Edits to a minibinder against a bacterial histidine phosphatase family protein

Target sequence: MNLLLARHGNTFGPDDTPVWVGADQDLPLVPKGREQAEAVGQALASAGITPAAIVAGPLKRTAEHATIIRDIAGGGEISIDHRLREIDYGSWGGKTTEQIVETHGEAAVTAWNERGQWPDRADWQPDLSTLRRDLKLLVNDLQAQHGADDTVLLVSSNGILRFFLDLVPGAFALRARDQSLKTATGALSCIQRQGGLYQVLFWNKRPDDIDLSVLNQQTAETPA

Starting binder sequence: MTYSDFNDEEKEVLWALAEKTLMGILILTEEEFAKWSKEEVEEYINLMFEHYGAEEVLEHAKRQ

The two are predicted to dock like this:
């Protein structure tokens, strides 16, 4: 099973001041964001990849991104799963990074952005343990429903997608230490399940920077 | 079980799996992976054993 992880496209126009957008701001895709979703759909179609399932977060930006991809690449009905909803950033939500730094300090913002470190006494929802459990349960449901050759498209947000690295032992900690955990708008990442083990195939790639035909290449293993 | 409990043939396939997995996580070149110490790679293999169980990891490594 290939877990193909998609971050929704851009939600800010060139004249917008970017703010932290969590679950409490249901922004639609801007035209650039729709083009980013089209590029994902075109890359899948060109590689001959039809998702066996499409699961999206409930917010407009994730549902729209998934719909555009489905309309180009196929994959049938889109399932909405609330466990893929972006974090509710509580008191950080709707604020600029400058405003959050003024209230909570630059160190807290940097620790989250670069290392995925949950802020002390965060008013975020869900809490970290619930978030991690819910994503594990979602993946368990999908691995029970899908075979080794299936590509499952998951459409979510930057805050959520990083926690899929928990599927691969040490991957979250290693990427937190050496690289940003963030994914770009319209980017793809893939975690492959084979023989009961998970591996990172690629992380944070633009659809034109990756040959998606690797998703049809099965390493020679049958699940026990 | 830990990595040291396996024979040389088993260690070879376990090492190859750890190399592939670490290179995927960190987007490493072969040159960059070669800078990892033996102790660091062995520690990672034991982390895979803790997560999946040693028998499961070995059977997967043999099929690679």
């Amino acid at each position: 099973m290939n877990l193909l992880l998609a971050r929704h496209g851009n939600t800010f126009g060139p004249d917008d001041t970017p703010v932290w957008v969590g679950a409490d701001q249901d922004l639609p895709l801007v035209p650039k964001g729709r083009e980013q979703a089209e590029a994902v759909g075109q890359a899948l179609a060109s590689a001959g990849i039809t998702p066996a399932a499409i699961v999206a977060g409930p917010l407009k930006r994730t549902a729209e991104h998934a719909t555009i991809i489905r309309d180009i690449a196929g994959g049938g009905e889109i399932s909405i799963d609330h466990r893929l909803r972006e974090i509710d950033y509580g008191s950080w939500g709707g604020k600029t990074t400058e405003q959050i730094v003024e209230t909570h300090g630059e160190a807290a913002v940097t620790a989250w952005n670069e290392r995925g470190q949950w802020p002390d006494r965060a008013d975020w929802q869900p809490d970290l343990s619930t978030l991690r459990r819910d994503l594990k349960l979602l993946v368990n449901d999908l691995q029970a429903q899908h075979g080794a050759d299936d590509t499952v498209l998951l459409v979510s947000s930057n805050g959520i997608l990083r926690f899929f690295l928990d599927l691969v032992p040490g991957a979250f900690a290693l990427r937190a230490r050496d690289q940003s955990l963030k994914t770009a708008t319209g980017a793809l990442s893939c975690i492959q399940r084979q023989g009961g083990l998970y591996q990172v195939l690629f992380w944070n790639k633009r659809p034109d920077d990756i040959d998606l035909s690797v998703l049809n290449q099965q390493t020679a293993e049958t699940p026990a | 079980m830990t990595y040291s409990d396996f024979n040389d043939e088993e260690k070879e396939v376990l090492w190859a799996l750890a190399e592939k997995t670490l290179m995927g996580i960190l987007i490493l070149t072969e040159e960059e992976f070669a800078k990892w110490s033996k102790e660091e790679v062995e520690e990672y293999i034991n982390l895979m054993f803790e997560h999946y169980g040693a028998e499961e990891v070995l059977e997967h490594a043999k099929r690679q």

The site on the target comprises a loop carrying V168 and P169, a helical stretch with A171, L174 and R175, and a hairpin from Q194 to V200. The 64-residue binder meets it with helices 1, 3 and 4. Residues numbered above 64 below are the target's, and all others are the binder's. Every structure and binding outcome here is computed, not measured. Each variant is made from, and compared with, the reference, the best design so far.

1. The first variant changes L to F at position 26 and Y to N at position 44. L26, in helix 1, rests against L174 and R175, while Y44, in helix 3, covers P169 and hydrogen bonds to its backbone. The pair is predicted to impair binding severely. No reliable bound arrangement emerges, so neither new contacts nor individual blame can be assigned.

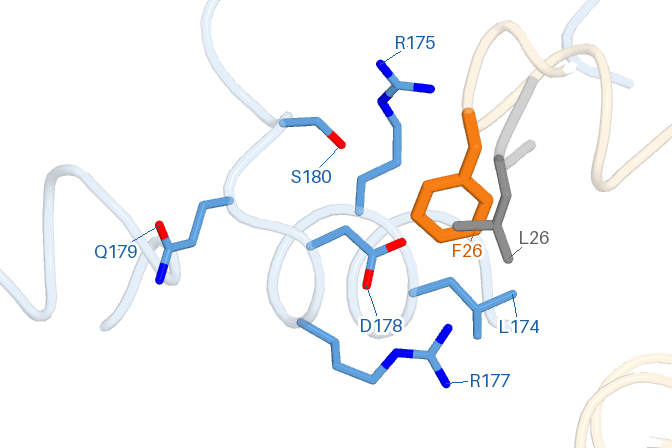
L to F at position 26 near target L174 and R175, with the old side chain gray, the new one orange and target residues blue. Only one of the repeated predictions is pictured each time, with dashes for its possible hydrogen bonds; the text counts only contacts that most of the models share.

2. L to I at position 26 accompanies Y to N at position 52. L26 contacts L174 and R175; Y52, in helix 3, lies on P169 and L197 and hydrogen bonds to the backbones of L167 and Y198. The calculation strongly disfavors this variant and cannot place it with confidence. Losing the ring between loop and hairpin is a plausible cause, though the branched isoleucine may contribute.

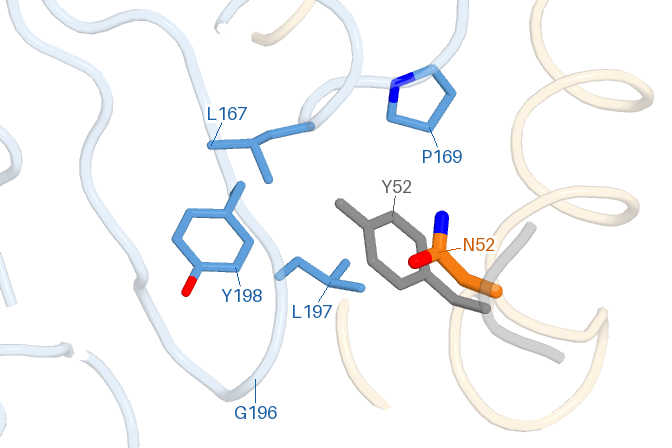
Y to N at position 52, with target L167, P169, L197 and Y198.

3. L to V at position 17 shortens a helix 1 residue that only grazes L197 and Q199. Predicted binding is essentially unchanged, and the starting design remains the reference. Valine just brushes Q199, suggesting that this peripheral position has little packing to lose.

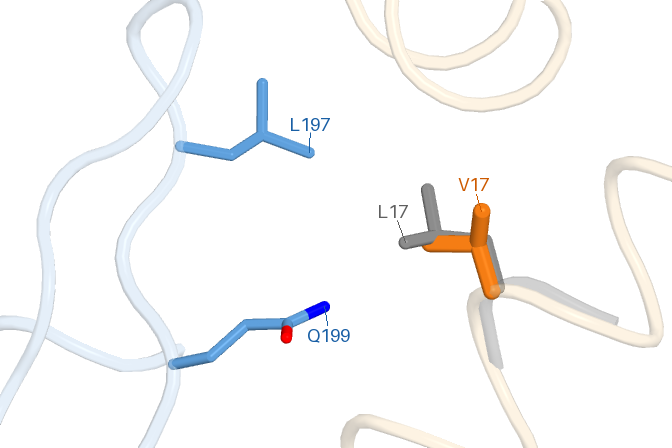
L to V at position 17, with target L197 and Q199.

4. M to R at position 23 alters a helix 1 residue with no persistent target contact. The variant is predicted to bind better and becomes the reference. Arginine makes no persistent contact either, so the contacts do not explain the gain.

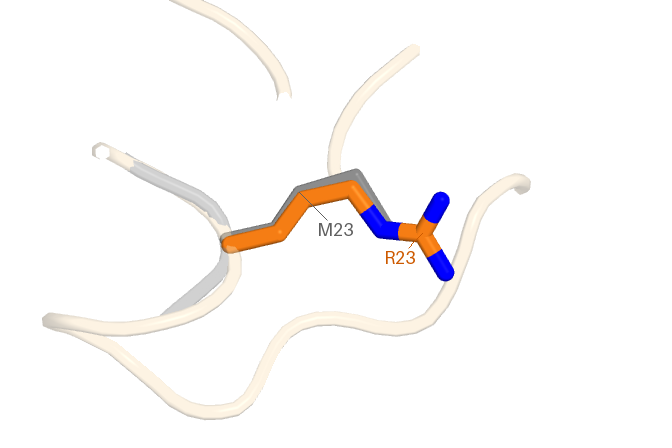
M to R at position 23, with no target residue close enough to be drawn.

5. Helix 4 receives H to R at position 60 and K to Q at position 62. H60 lies against Q194 and L197 and hydrogen bonds to the Q194 backbone; K62 has no lasting contact. The calculation disfavors the combination. R60 touches G195 and L197 without that hydrogen bond, Q62 remains uninvolved, and Y44 loses a contact with L174. Position 60 is the likelier cause, but the edits are not separated.

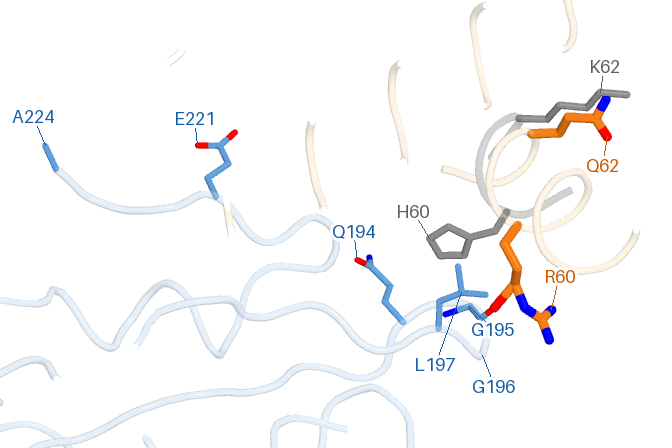
H to R at position 60 and K to Q at position 62, with target Q194, G195 and L197.

6. T to Y at position 21 is combined with E to K at position 56. T21, in helix 1, touches and hydrogen bonds to Q199, and E56, in helix 4, skims G195 and L197. Together the edits are predicted to improve binding, and both join R23 in the reference. Y21 gives up the hydrogen bond but lies across Y198 and Q199, while K56 settles against G196 and L197. I25 also gains V200, and I27 reaches K205. Broader coverage of the hairpin probably helps, although neither edit can be credited alone.

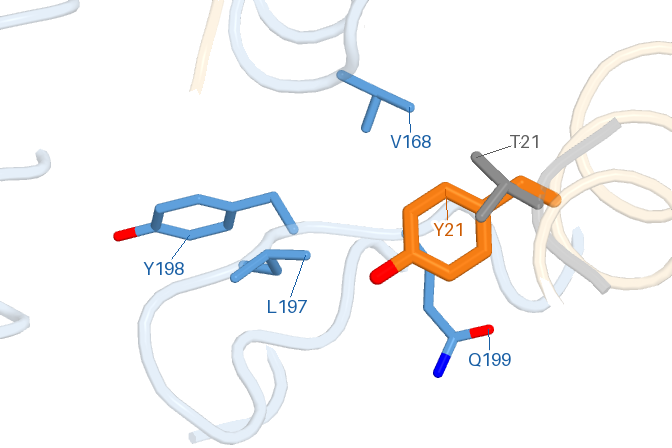
T to Y at position 21, with target V168, L197, Y198 and Q199.

7. Y to G at position 21 and K to R at position 56 replace the residues lying on Y198 and Q199 and on G196 and L197, respectively. This variant is predicted to bind worse. G21 has no stable contact and R56 keeps only L197; I25 also loses V168, and Y44 its packing on P169. Glycine removes the ring and tends to destabilize helices, making it the stronger suspect.

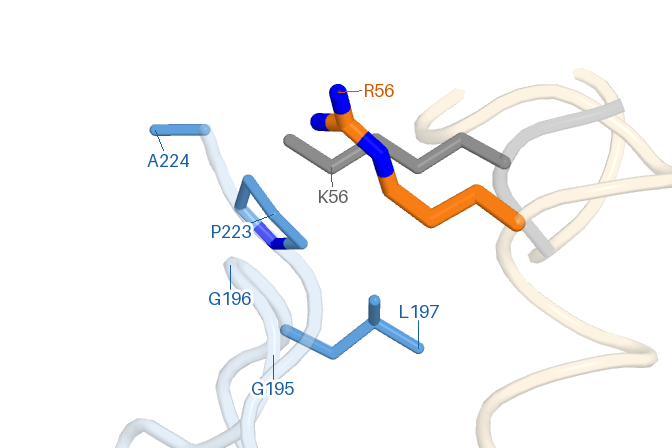
K to R at position 56, with target G195, G196 and L197.

8. Y to E at position 21 exchanges the ring on Y198 and Q199 for an acidic side chain. The edit is predicted to impair binding greatly. Glutamate retains Q199 alone. It offers less packing surface, and a charge partly shielded from water without a partner would add a further cost.

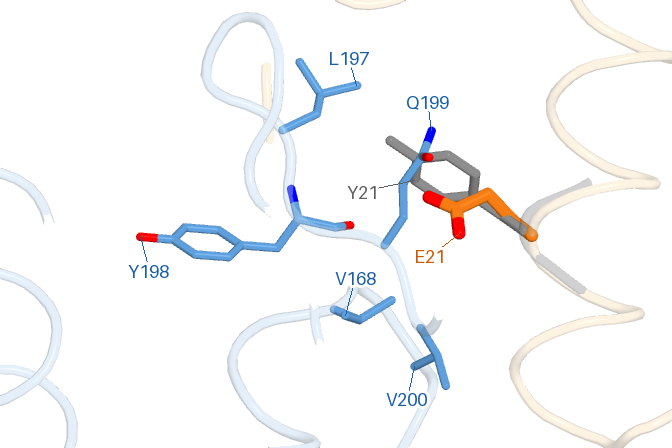
Y to E at position 21, with target V168, Y198, Q199 and V200.

9. I to M at position 25 comes with Y to S at position 52. I25, in helix 1, nestles among V168, A171, L174 and V200, with its backbone hydrogen bonded to R175; Y52 spans P169 and L197 and bonds to the Y198 backbone. The result is heavily disfavored by the calculation. M25 keeps its contacts except V168, whereas S52 retains only L197. L47 leaves P169, M48 moves onto it, and H51 bonds to the D166 backbone. These shifts apparently cannot replace the lost packing, and both edits may contribute.

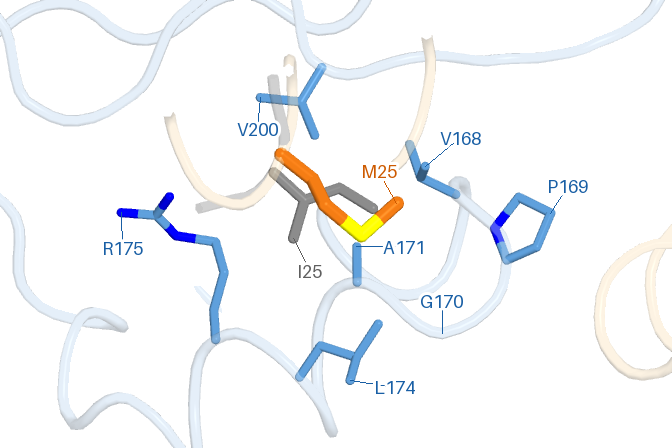
I to M at position 25, with target V168, A171, L174, R175 and V200.

10. Y to F at position 21 removes the hydroxyl from the ring against Y198 and Q199. The calculation finds little difference, and the reference keeps tyrosine. Phenylalanine preserves those contacts and adds L197, implying that the ring matters here and the hydroxyl is dispensable.

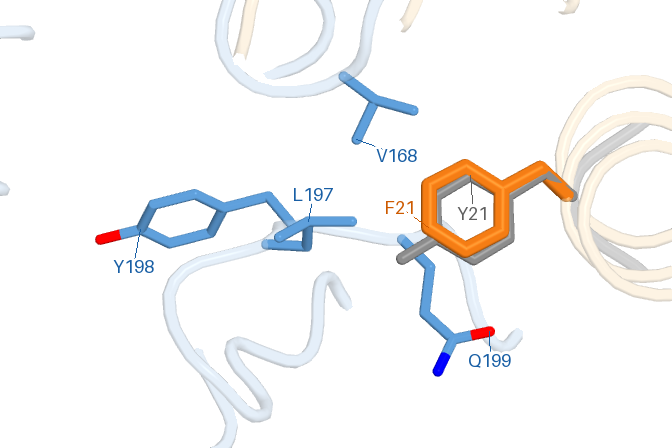
Y to F at position 21, with target L197, Y198 and Q199.

11. Y to N at position 21 puts a small, neutral amide in place of the same ring on Y198 and Q199. The variant is predicted to bind worse. Asparagine scarcely reaches Q199. The penalty is milder than with glutamate, consistent with lost packing in both and an added cost for the charge.

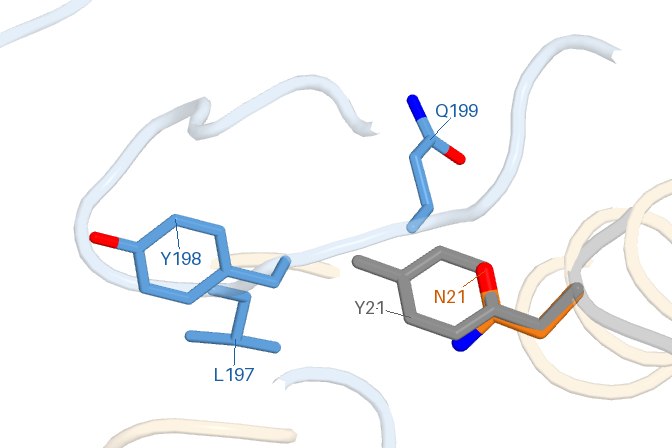
Y to N at position 21, with target L197, Y198 and Q199.

12. L to Y at position 47 enlarges a helix 3 residue that leans on P169. The calculation disfavors the edit. Tyrosine still touches P169 and gains no other partner, so the contacts leave the decline unexplained.

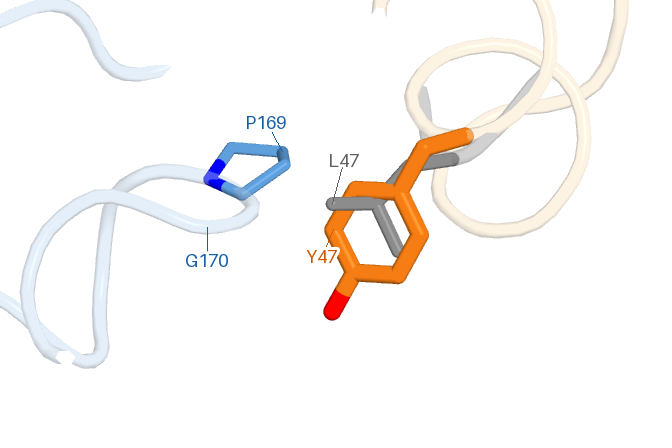
L to Y at position 47, with target P169 and G170.

13. Y to I at position 52 substitutes an aliphatic side chain for the ring that contacts P169 and L197 and bonds to the Y198 backbone. This is predicted to impair binding. Isoleucine keeps the packing partners but not the hydrogen bond. Y21 picks up a bond to that backbone and touches V168, while L47 loses P169 and K56 loses G196. Hydrophobic character alone seems insufficient at position 52.

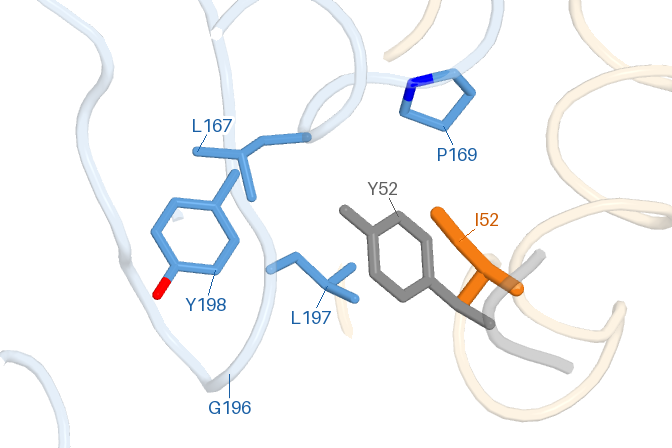
Y to I at position 52, with target P169, L197 and Y198.

14. L to K at position 26 introduces a charge where leucine meets L174 and R175. The edit is disfavored by the calculation. Lysine keeps L174 and forms a salt bridge with D178, but loses R175, and Y21 slips off Y198. An exposed salt bridge probably repays too little of the lost packing, particularly beside the positive R175.

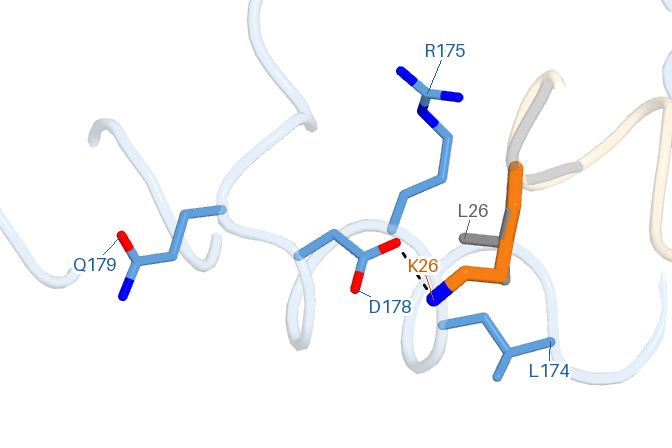
L to K at position 26, with target L174, R175 and D178.

15. Y to F at position 52 removes only the hydroxyl from the residue that lies on P169 and L197 and bonds to the Y198 backbone. The variant is predicted to bind worse. The ring keeps its partners, but the hydrogen bond disappears. Y21 again touches V168 and bonds to the Y198 backbone, and H51 bonds to the L167 backbone, evidently without compensating. In contrast to position 21, the hydroxyl appears to matter here.

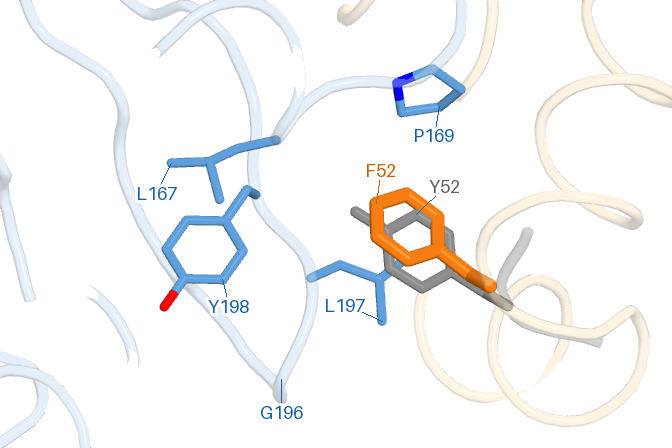
Y to F at position 52, with target L167, P169, L197 and Y198.

16. K to H at position 56 changes the residue against G196 and L197. Predicted binding stays about level, and lysine is retained. Histidine holds both contacts and hydrogen bonds to the G195 backbone, while Y44 loses its packing on P169. Gain and loss may offset each other, and a full positive charge seems unnecessary.

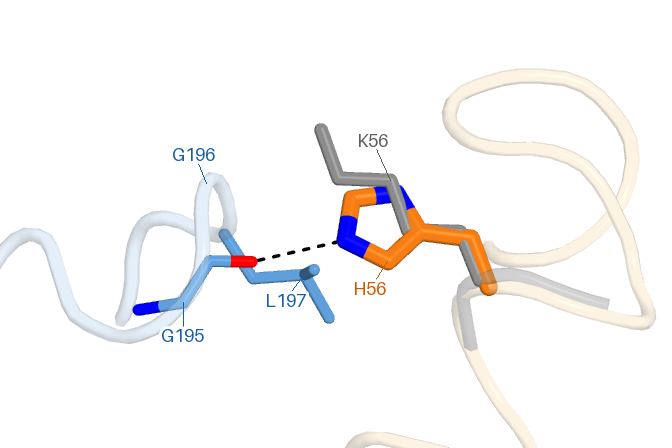
K to H at position 56, with target G195, G196 and L197.

The best design overall is variant 6, carrying T to Y at position 21, M to R at position 23 and E to K at position 56. It is predicted to bind far better than the start, with a confidently modelled interface.

Final binder sequence: MTYSDFNDEEKEVLWALAEKYLRGILILTEEEFAKWSKEEVEEYINLMFEHYGAEKVLEHAKRQ

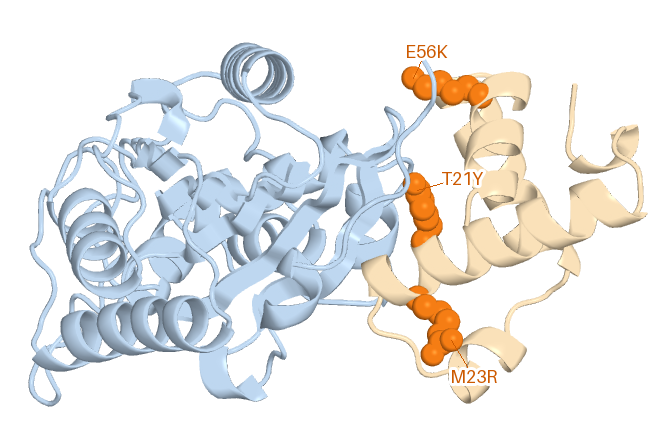
The final complex, with the target pale blue, the binder pale orange and side chains that differ from the start as orange spheres.

Against this target, the predictions favor a largely nonpolar interface secured by hydrogen bonds to the target backbone. Position 21 calls for an aromatic ring, Y or F, over Y198 and Q199. Position 52 calls for tyrosine, which both spans P169 and L197 and bonds to the Y198 backbone. Leucine is preferred to lysine at 26, against L174 and R175, and to tyrosine at 47, against P169. Lysine or histidine suits position 56, beside G196 and L197, and arginine is favored at 23 for reasons that remain unclear. I25 in its hydrophobic patch, Y44 on P169 and H60 on Q194 look worth keeping, although each is changed only alongside another edit. The predictions argue against small or acidic residues at 21, removing the ring or hydroxyl at 52, and trading the packing at 26 for a salt bridge.